Engineer: The target is a bacterial DUF1285 domain-containing protein, possibly just one domain of it: MTETDTKDMAPCLIFIDKEGVWHHKGVEMVRRDFIRLFYQNMELDPDGCYVINWGGKPCYVEVEDTAFVVRNVHYVEDSKGEEDRFVLSLSDDTNEDLMPETLYVGDNNVMYCSVKNAVFPARFNRTAYYELVKHIEEKNDSYYLPVSGRDYEIKGISE

The starting binder is a nanobody: DVQLVESGGGSVQAGGSLRLSCAASGKTISDLVLGWFRQAPGKEREGVAAGSSIGDRRYYADSVKGRFTVSLDNAENTVYLQMNSLKPEDTALYYCAASTIYGAALFRPESYDYWGQGTQVTVSS

Structure prediction before any mutation:
Amino acid sequence: MTETDTKDMAPCLIFIDKEGVWHHKGVEMVRRDFIRLFYQNMELDPDGCYVINWGGKPCYVEVEDTAFVVRNVHYVEDSKGEEDRFVLSLSDDTNEDLMPETLYVGDNNVMYCSVKNAVFPARFNRTAYYELVKHIEEKNDSYYLPVSGRDYEIKGISE
Amino acid sequence: DVQLVESGGGSVQAGGSLRLSCAASGKTISDLVLGWFRQAPGKEREGVAAGSSIGDRRYYADSVKGRFTVSLDNAENTVYLQMNSLKPEDTALYYCAASTIYGAALFRPESYDYWGQGTQVTVSS
Repeated sequence: MTETDTKDMAPCLIFIDKEGVWHHKGVEMVRRDFIRLFYQNMELDPDGCYVINWGGKPCYVEVEDTAFVVRNVHYVEDSKGEEDRFVLSLSDDTNEDLMPETLYVGDNNVMYCSVKNAVFPARFNRTAYYELVKHIEEKNDSYYLPVSGRDYEIKGISE
Repeated sequence: DVQLVESGGGSVQAGGSLRLSCAASGKTISDLVLGWFRQAPGKEREGVAAGSSIGDRRYYADSVKGRFTVSLDNAENTVYLQMNSLKPEDTALYYCAASTIYGAALFRPESYDYWGQGTQVTVSS
């Protein structure tokens, strides 16, 4: 994030911690309807700044790691057994399919993916991580997620 | 590893067009996040355009929106920057950059591990 972007935009006075918990002026926000509305109006600019845009009056959000957090993972096969997928439960109270090609492990040894059509990074919490790891396979010191008839390499594990 | 080679730079009069190419080797561009950066004399390097095959996302700096277009050619393993309606202010050394990790800050140079050598674009009045 550049100094220019930060100086030109008012703060929302919102902080999202690494677990996806929202705070306003240091107090935890508990109104899920407001949180969902704010997520729906959230943008991530190419400089890495998180912005909530209300009526053309944007404000920036402080985010500890990622604004979206994967809270749970469910493995799903169709009734014919021909197609499988992982369904993510996200911190904005929505579900969507994992894009396995976006999986990686960061420098902090935390797993991430991209959500909302690859617009936002999402940190896996402990529960979601443990569910996904049940399906991860090791081959020749590399790790893969087998799904949809393909083995997807999980990048960054060797750090 | 990934190697990037830019081409297509040159001199053009204001209002003209150029198409930059970035040929990648070592990995397919479908597995990469690609960015175009530029640096004019006396200025900081800035993100110009970025995209990937995943999510079909394209991002452009405000100064180039509507004039520049990023496209990917998987068959040639090449990413293009089509630059139309060029202005003298577009004069810069243009760089192609790549990352294997889908991250958020696409216009921050720190998000990219692989860089081309750059190709000069000069736009005269």

How does it sit, numbering each chain sequentially rather than by an antibody scheme?

Analyst: Every structure and binding effect here is a computed, presumably reasonable guess, not a measurement. In the binder's CDR2, I54 rests against target E101 and T102, R57 against target V119 and Y59 against target P46, while the G55 backbone hydrogen-bonds to target N117. In CDR3, I101 meets target Y104, Y102 meets target T102, and A104 lies against target L44 and P121. Binder L106 and F107 form backbone-to-backbone hydrogen bonds with target P46, and R108 leans on target D47.

Engineer: What does I54L/Y102L/R108G do to the binder?

Analyst: Predicted affinity is far lower. The mutant cannot be placed reliably, so its contacts are unknown. The original side chains touch target E101, T102 and D47, and disturbing both patches together may remove too much support.

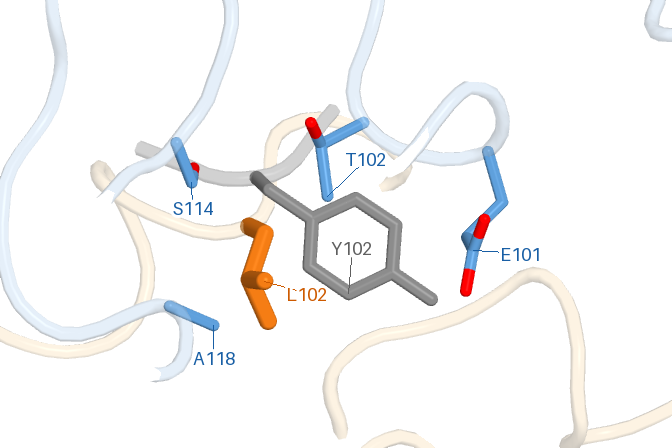
Y102L, with the old side chain gray, the new one orange, and target E101, T102, S114 and A118 blue. Dashes in these pictures mark polar contacts in a single prediction; the description keeps to bonds found in a majority of the models.

Engineer: And Y102M/A105K?

Analyst: That is a better predicted binder and becomes the working design. M102 gives up the tyrosine's packing on target T102 and only grazes its neighbours. K105 lies against target D47, which alanine hardly reaches, while binder R108 loses its packing there but forms a salt bridge. Another positive charge near the aspartate plausibly helps, though neither mutation is tested alone.

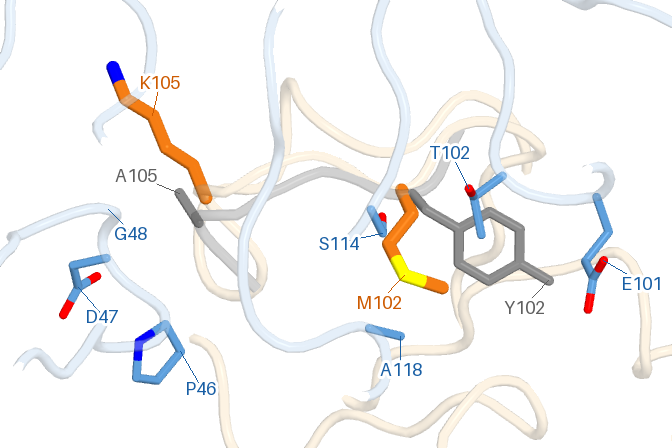
Y102M/A105K with target D47, T102, S114 and A118.

Engineer: What about I101W/R108K on top of that?

Analyst: The predicted effect is strongly negative, and no dependable pose emerges. Tryptophan may be too bulky where I101 meets target Y104. Lysine keeps the charge of R108, but perhaps not the geometry of its salt bridge to target D47.

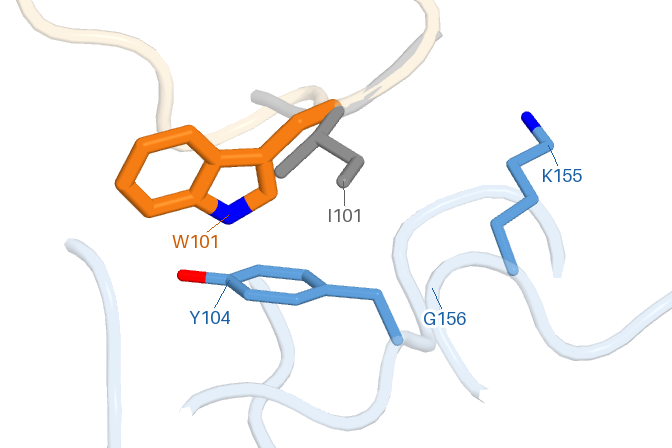
I101W beside target Y104, K155 and G156.

Engineer: How does M102F/A104H/F107L fare?

Analyst: It is a much poorer predicted binder, with no trustworthy placement. Beforehand, A104 touches target L44, F107 lies on target P46, and M102 makes only glancing contact. Losing the aromatic ring against proline could be costly, but the three mutations cannot be separated.

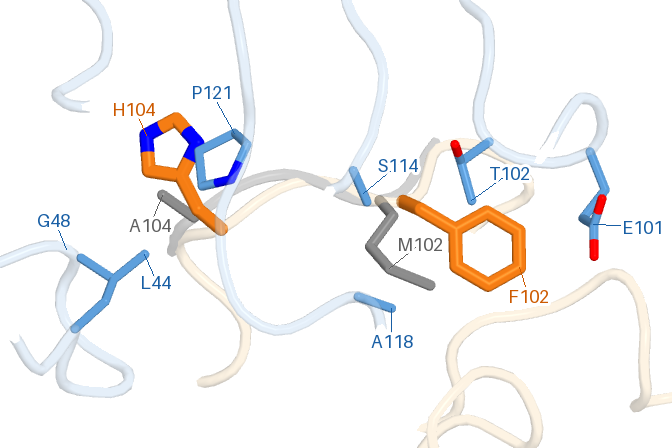
A104H and M102F among target L44, T102, S114 and P121.

Engineer: What happens with T100V/M102Y/A104H?

Analyst: Predicted affinity is higher, and this becomes the working design. V100 stays against target K155, though without the earlier backbone hydrogen bond. The restored Y102 contacts target E101 and T102 and makes a backbone hydrogen bond to target S114. Where alanine meets only target L44, H104 also reaches target F120 and P121 and hydrogen-bonds to the target's A118 backbone. Binder R108 gains a hydrogen bond to the backbone of target D47. Histidine's polar ring seems suited to this partly hydrophobic site, but the credit belongs to the combination, since the previous mutant also carries it.

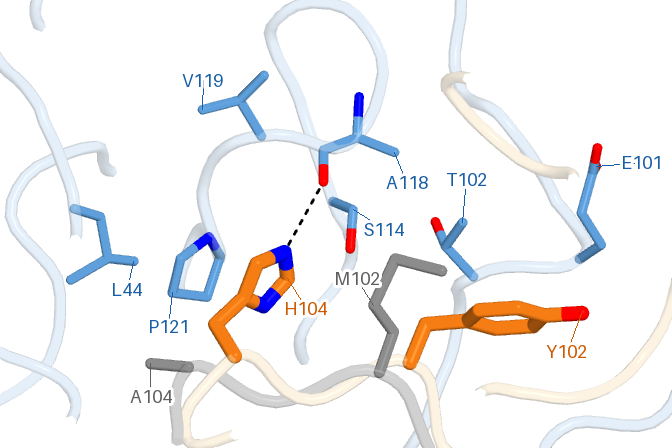
A104H and M102Y with target L44, E101, T102, A118 and P121.

Engineer: Suppose the mutations are Y102H/F107M.

Analyst: Then predicted affinity falls steeply, and the binder's position is uncertain. Y102 covers target E101 and T102, and F107 covers target P46. A smaller ring and a flexible chain probably replace those broad surfaces poorly.

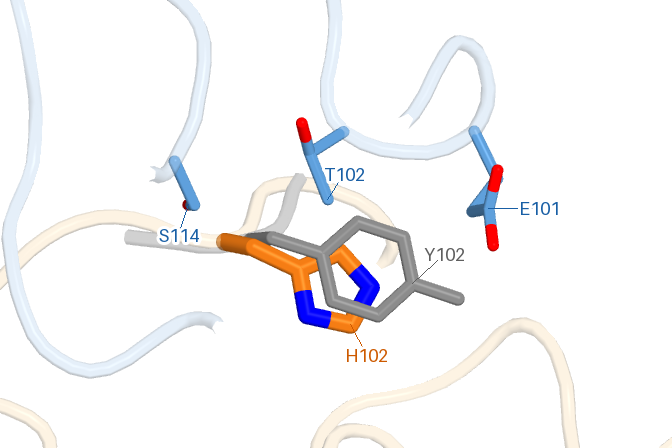
Y102H near target E101, T102 and S114.

Engineer: What comes of G55R/L106G?

Analyst: A far poorer predicted binder, without a settled pose. The G55 backbone bonds to target N117, a close approach that arginine may crowd. Glycine at 106 removes leucine's packing on target P46 and may loosen the backbone that bonds to it.

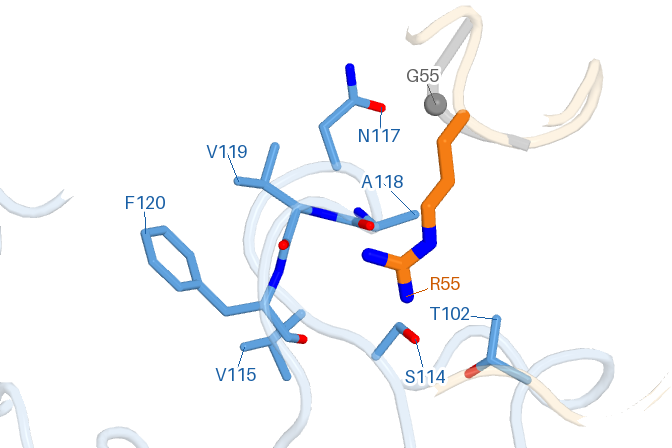
G55R with target S114, N117, A118 and V119.

Engineer: And R57K/P109M?

Analyst: The predicted effect is positive, so both join the working design. K57 only brushes target V119, where arginine makes fuller contact, and neither residue at 109 touches the target consistently. Binder I101 gains contact with target K155. Replacing proline might let CDR3 settle differently, but the contacts do not really explain the gain.

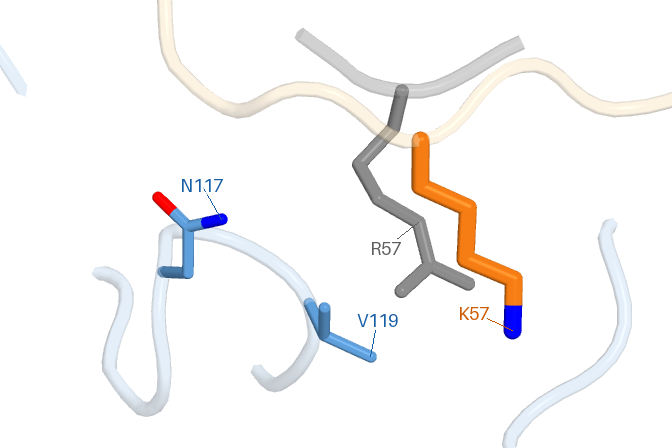
R57K beside target N117 and V119.

Engineer: How about H104P/F107L/R108S?

Analyst: Predicted affinity is much lower, with no reliable complex to inspect. In the working design, H104 nestles among target L44, S114, F120 and P121, hydrogen-bonding to S114 and the A118 backbone. Proline's side chain cannot make such bonds. The mutant also sheds the F107 ring at target P46 and the arginine that reaches target D47, so several losses may add up.

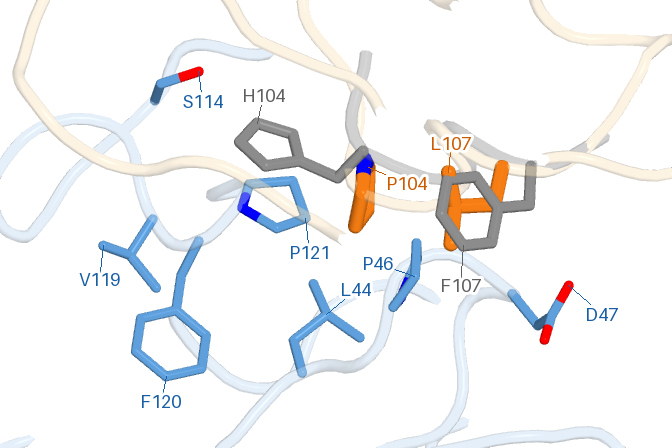
H104P and F107L with target L44, P46, S114 and P121.

Engineer: What does V100E/H104A/L106P give?

Analyst: A large negative predicted effect. E100 scarcely reaches target K155, where valine sits snugly, so the opposite charges yield no salt bridge. Of the histidine's contacts, A104 keeps only target P121. P106 touches target P46 but loses the backbone hydrogen bond, consistent with proline lacking an amide hydrogen. Binder K105 regains contact with target D47, apparently too little to compensate.

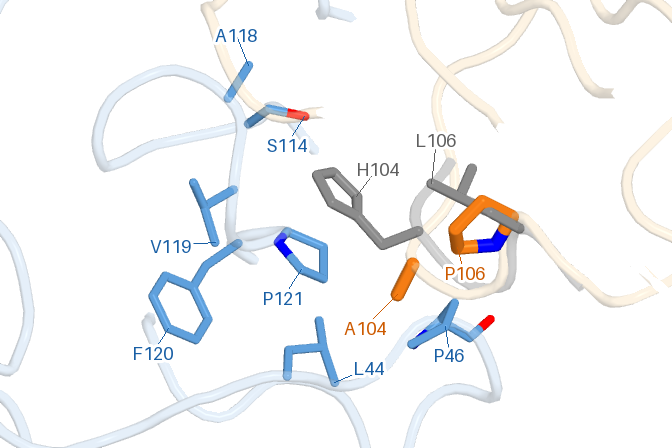
H104A and L106P with target L44, P46, S114 and P121.

Engineer: What if both rings become leucine, in Y102L/H104L?

Analyst: The mutant is a far poorer predicted binder and finds no convincing pose. Leucine is hydrophobic, but offers neither tyrosine's flat face for target E101 and T102 nor histidine's hydrogen bonds to target S114 and A118. Shape and polarity probably matter here.

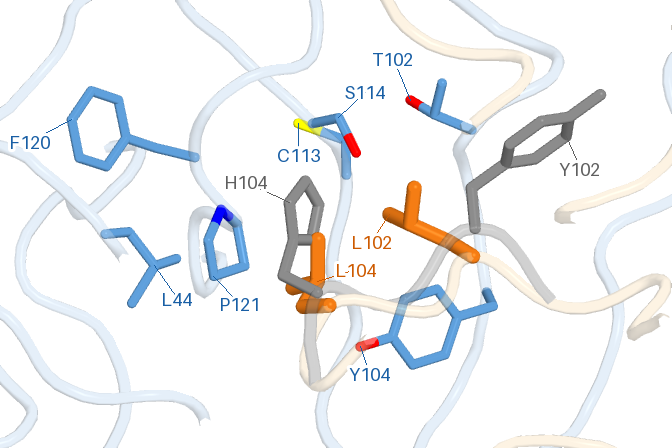
Y102L/H104L among target L44, T102, S114 and F120.

Engineer: And L106V/F107T?

Analyst: Predicted affinity drops sharply, leaving the pose unresolved. Both original residues bond to target P46 through their backbones, which the replacements could do in principle. However, beta-branched side chains may alter the loop's shape, and threonine has no ring to lay against the proline.

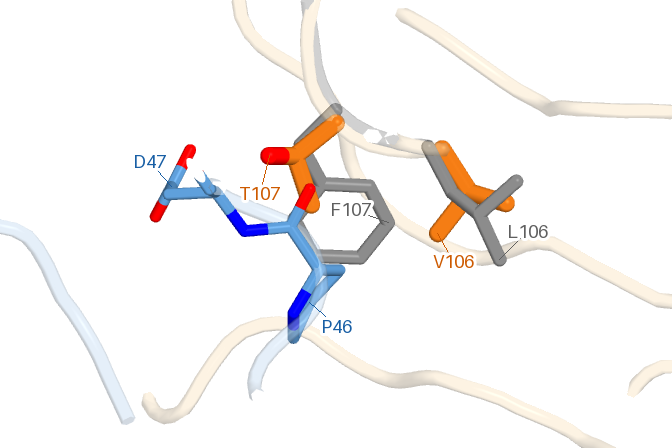
L106V/F107T beside target P46 and D47.

Engineer: Where does T28S/H104P land?

Analyst: It is a poorer predicted binder. Position 28, in CDR1, has no lasting target contact either way, so H104P is the likelier cause. P104 retains only target P121 and loses the hydrogen bonds. Binder Y102 also lets go of target E101, while L106 gains packing on target P46. The larger drop with H104P/F107L/R108S suggests that the mutations at 107 or 108 carry their own cost.

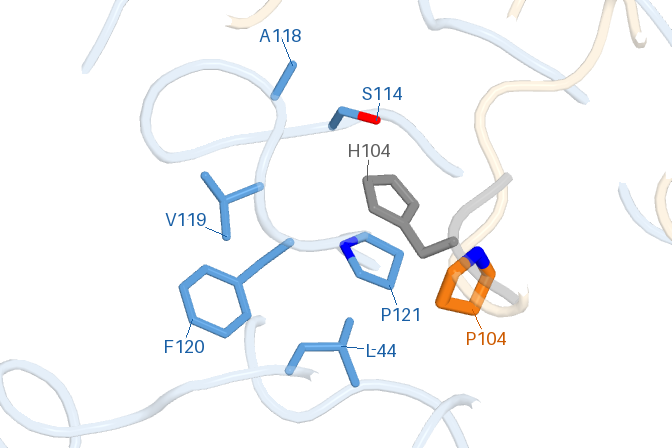
H104P with target L44, S114, A118, F120 and P121.

Engineer: What is the result of G55S/Y59N/Y102K?

Analyst: The predicted effect is heavily negative, and the new contacts cannot be read with confidence. G55 lies close to target N117 and A118, Y59 on target P46, and Y102 on target E101 and T102. Lysine might pair with the glutamate, but any such attraction seems insufficient to offset losing both rings and the glycine.

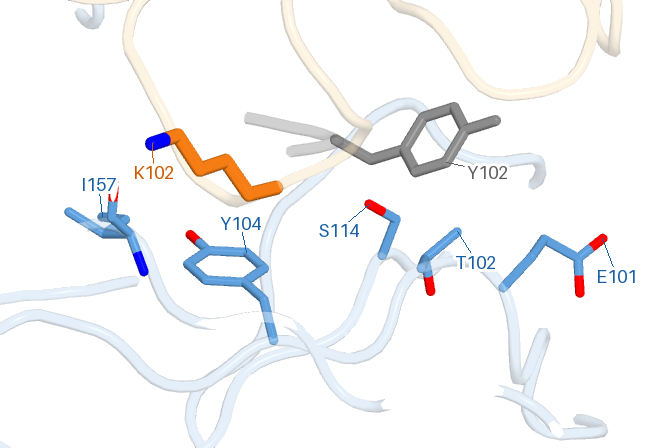
Y102K near target E101, T102, Y104 and S114.

Engineer: How does G55Q/R108I compare?

Analyst: Its predicted affinity is far lower, with no clear placement. Glutamine adds bulk near target N117 and A118, and isoleucine's side chain cannot replace arginine's hydrogen bond to the target's D47 backbone. Either could be responsible.

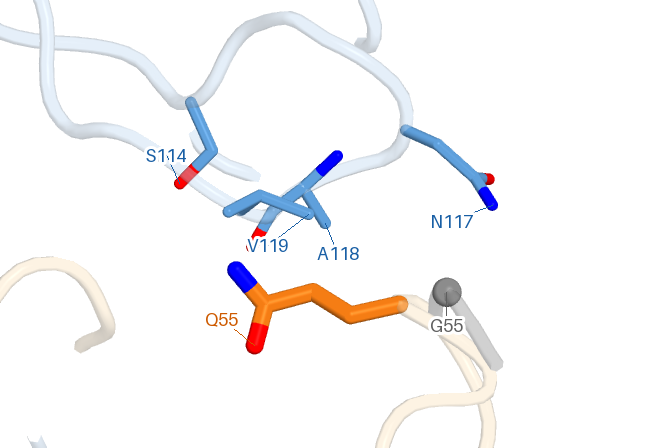
G55Q beside target S114, N117, A118 and V119.

Engineer: And I54V/Y59P?

Analyst: That makes a much poorer predicted binder, and the pose shifts. I54 spans target E101, T102 and A118, whereas the shorter valine keeps only E101. P59 still touches target P46, but proline may distort the binder's backbone there.

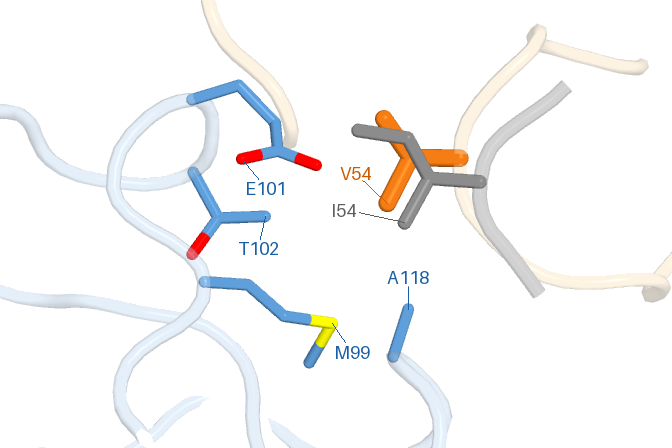
I54V with target M99, E101, T102 and A118.

Engineer: Which design comes out best overall?

Analyst: The working design carrying R57K/T100V/A104H/A105K/P109M, with Y102 back as it began. It is a far better predicted binder than the start, and its interface is modelled with confidence: DVQLVESGGGSVQAGGSLRLSCAASGKTISDLVLGWFRQAPGKEREGVAAGSSIGDKRYYADSVKGRFTVSLDNAENTVYLQMNSLKPEDTALYYCAASVIYGHKLFRMESYDYWGQGTQVTVSS

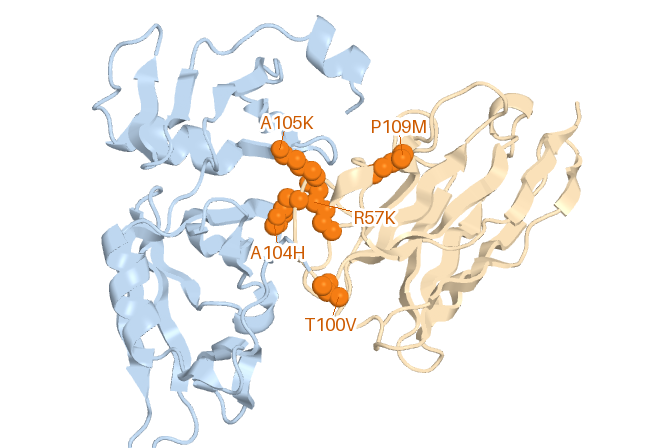
The whole final complex, with the target pale blue, the binder pale orange and side chains that differ from the start as orange spheres.

Engineer: So what does this target want from a binder?

Analyst: The predictions favor an interface led by CDR3. At binder position 104, they favor histidine, whose ring fits among target L44, F120 and P121 while hydrogen-bonding to target S114 and A118. They favor binder I54 and Y102 over target E101 and T102, and the compact hydrophobic V100 and I101 near target K155 and Y104. Target P46 takes the rings of binder Y59 and F107, plus backbone bonds from L106 and F107, while target D47 takes a hydrogen bond from R108. Binder K57, K105 and M109 accompany predicted gains but make no firm final contacts.

The predictions argue against proline at binder positions 59, 104 or 106, a side chain at 55, a bulky ring at 101, and replacing F107 or R108. Every mutant combines mutations, so these preferences for single positions remain inferences.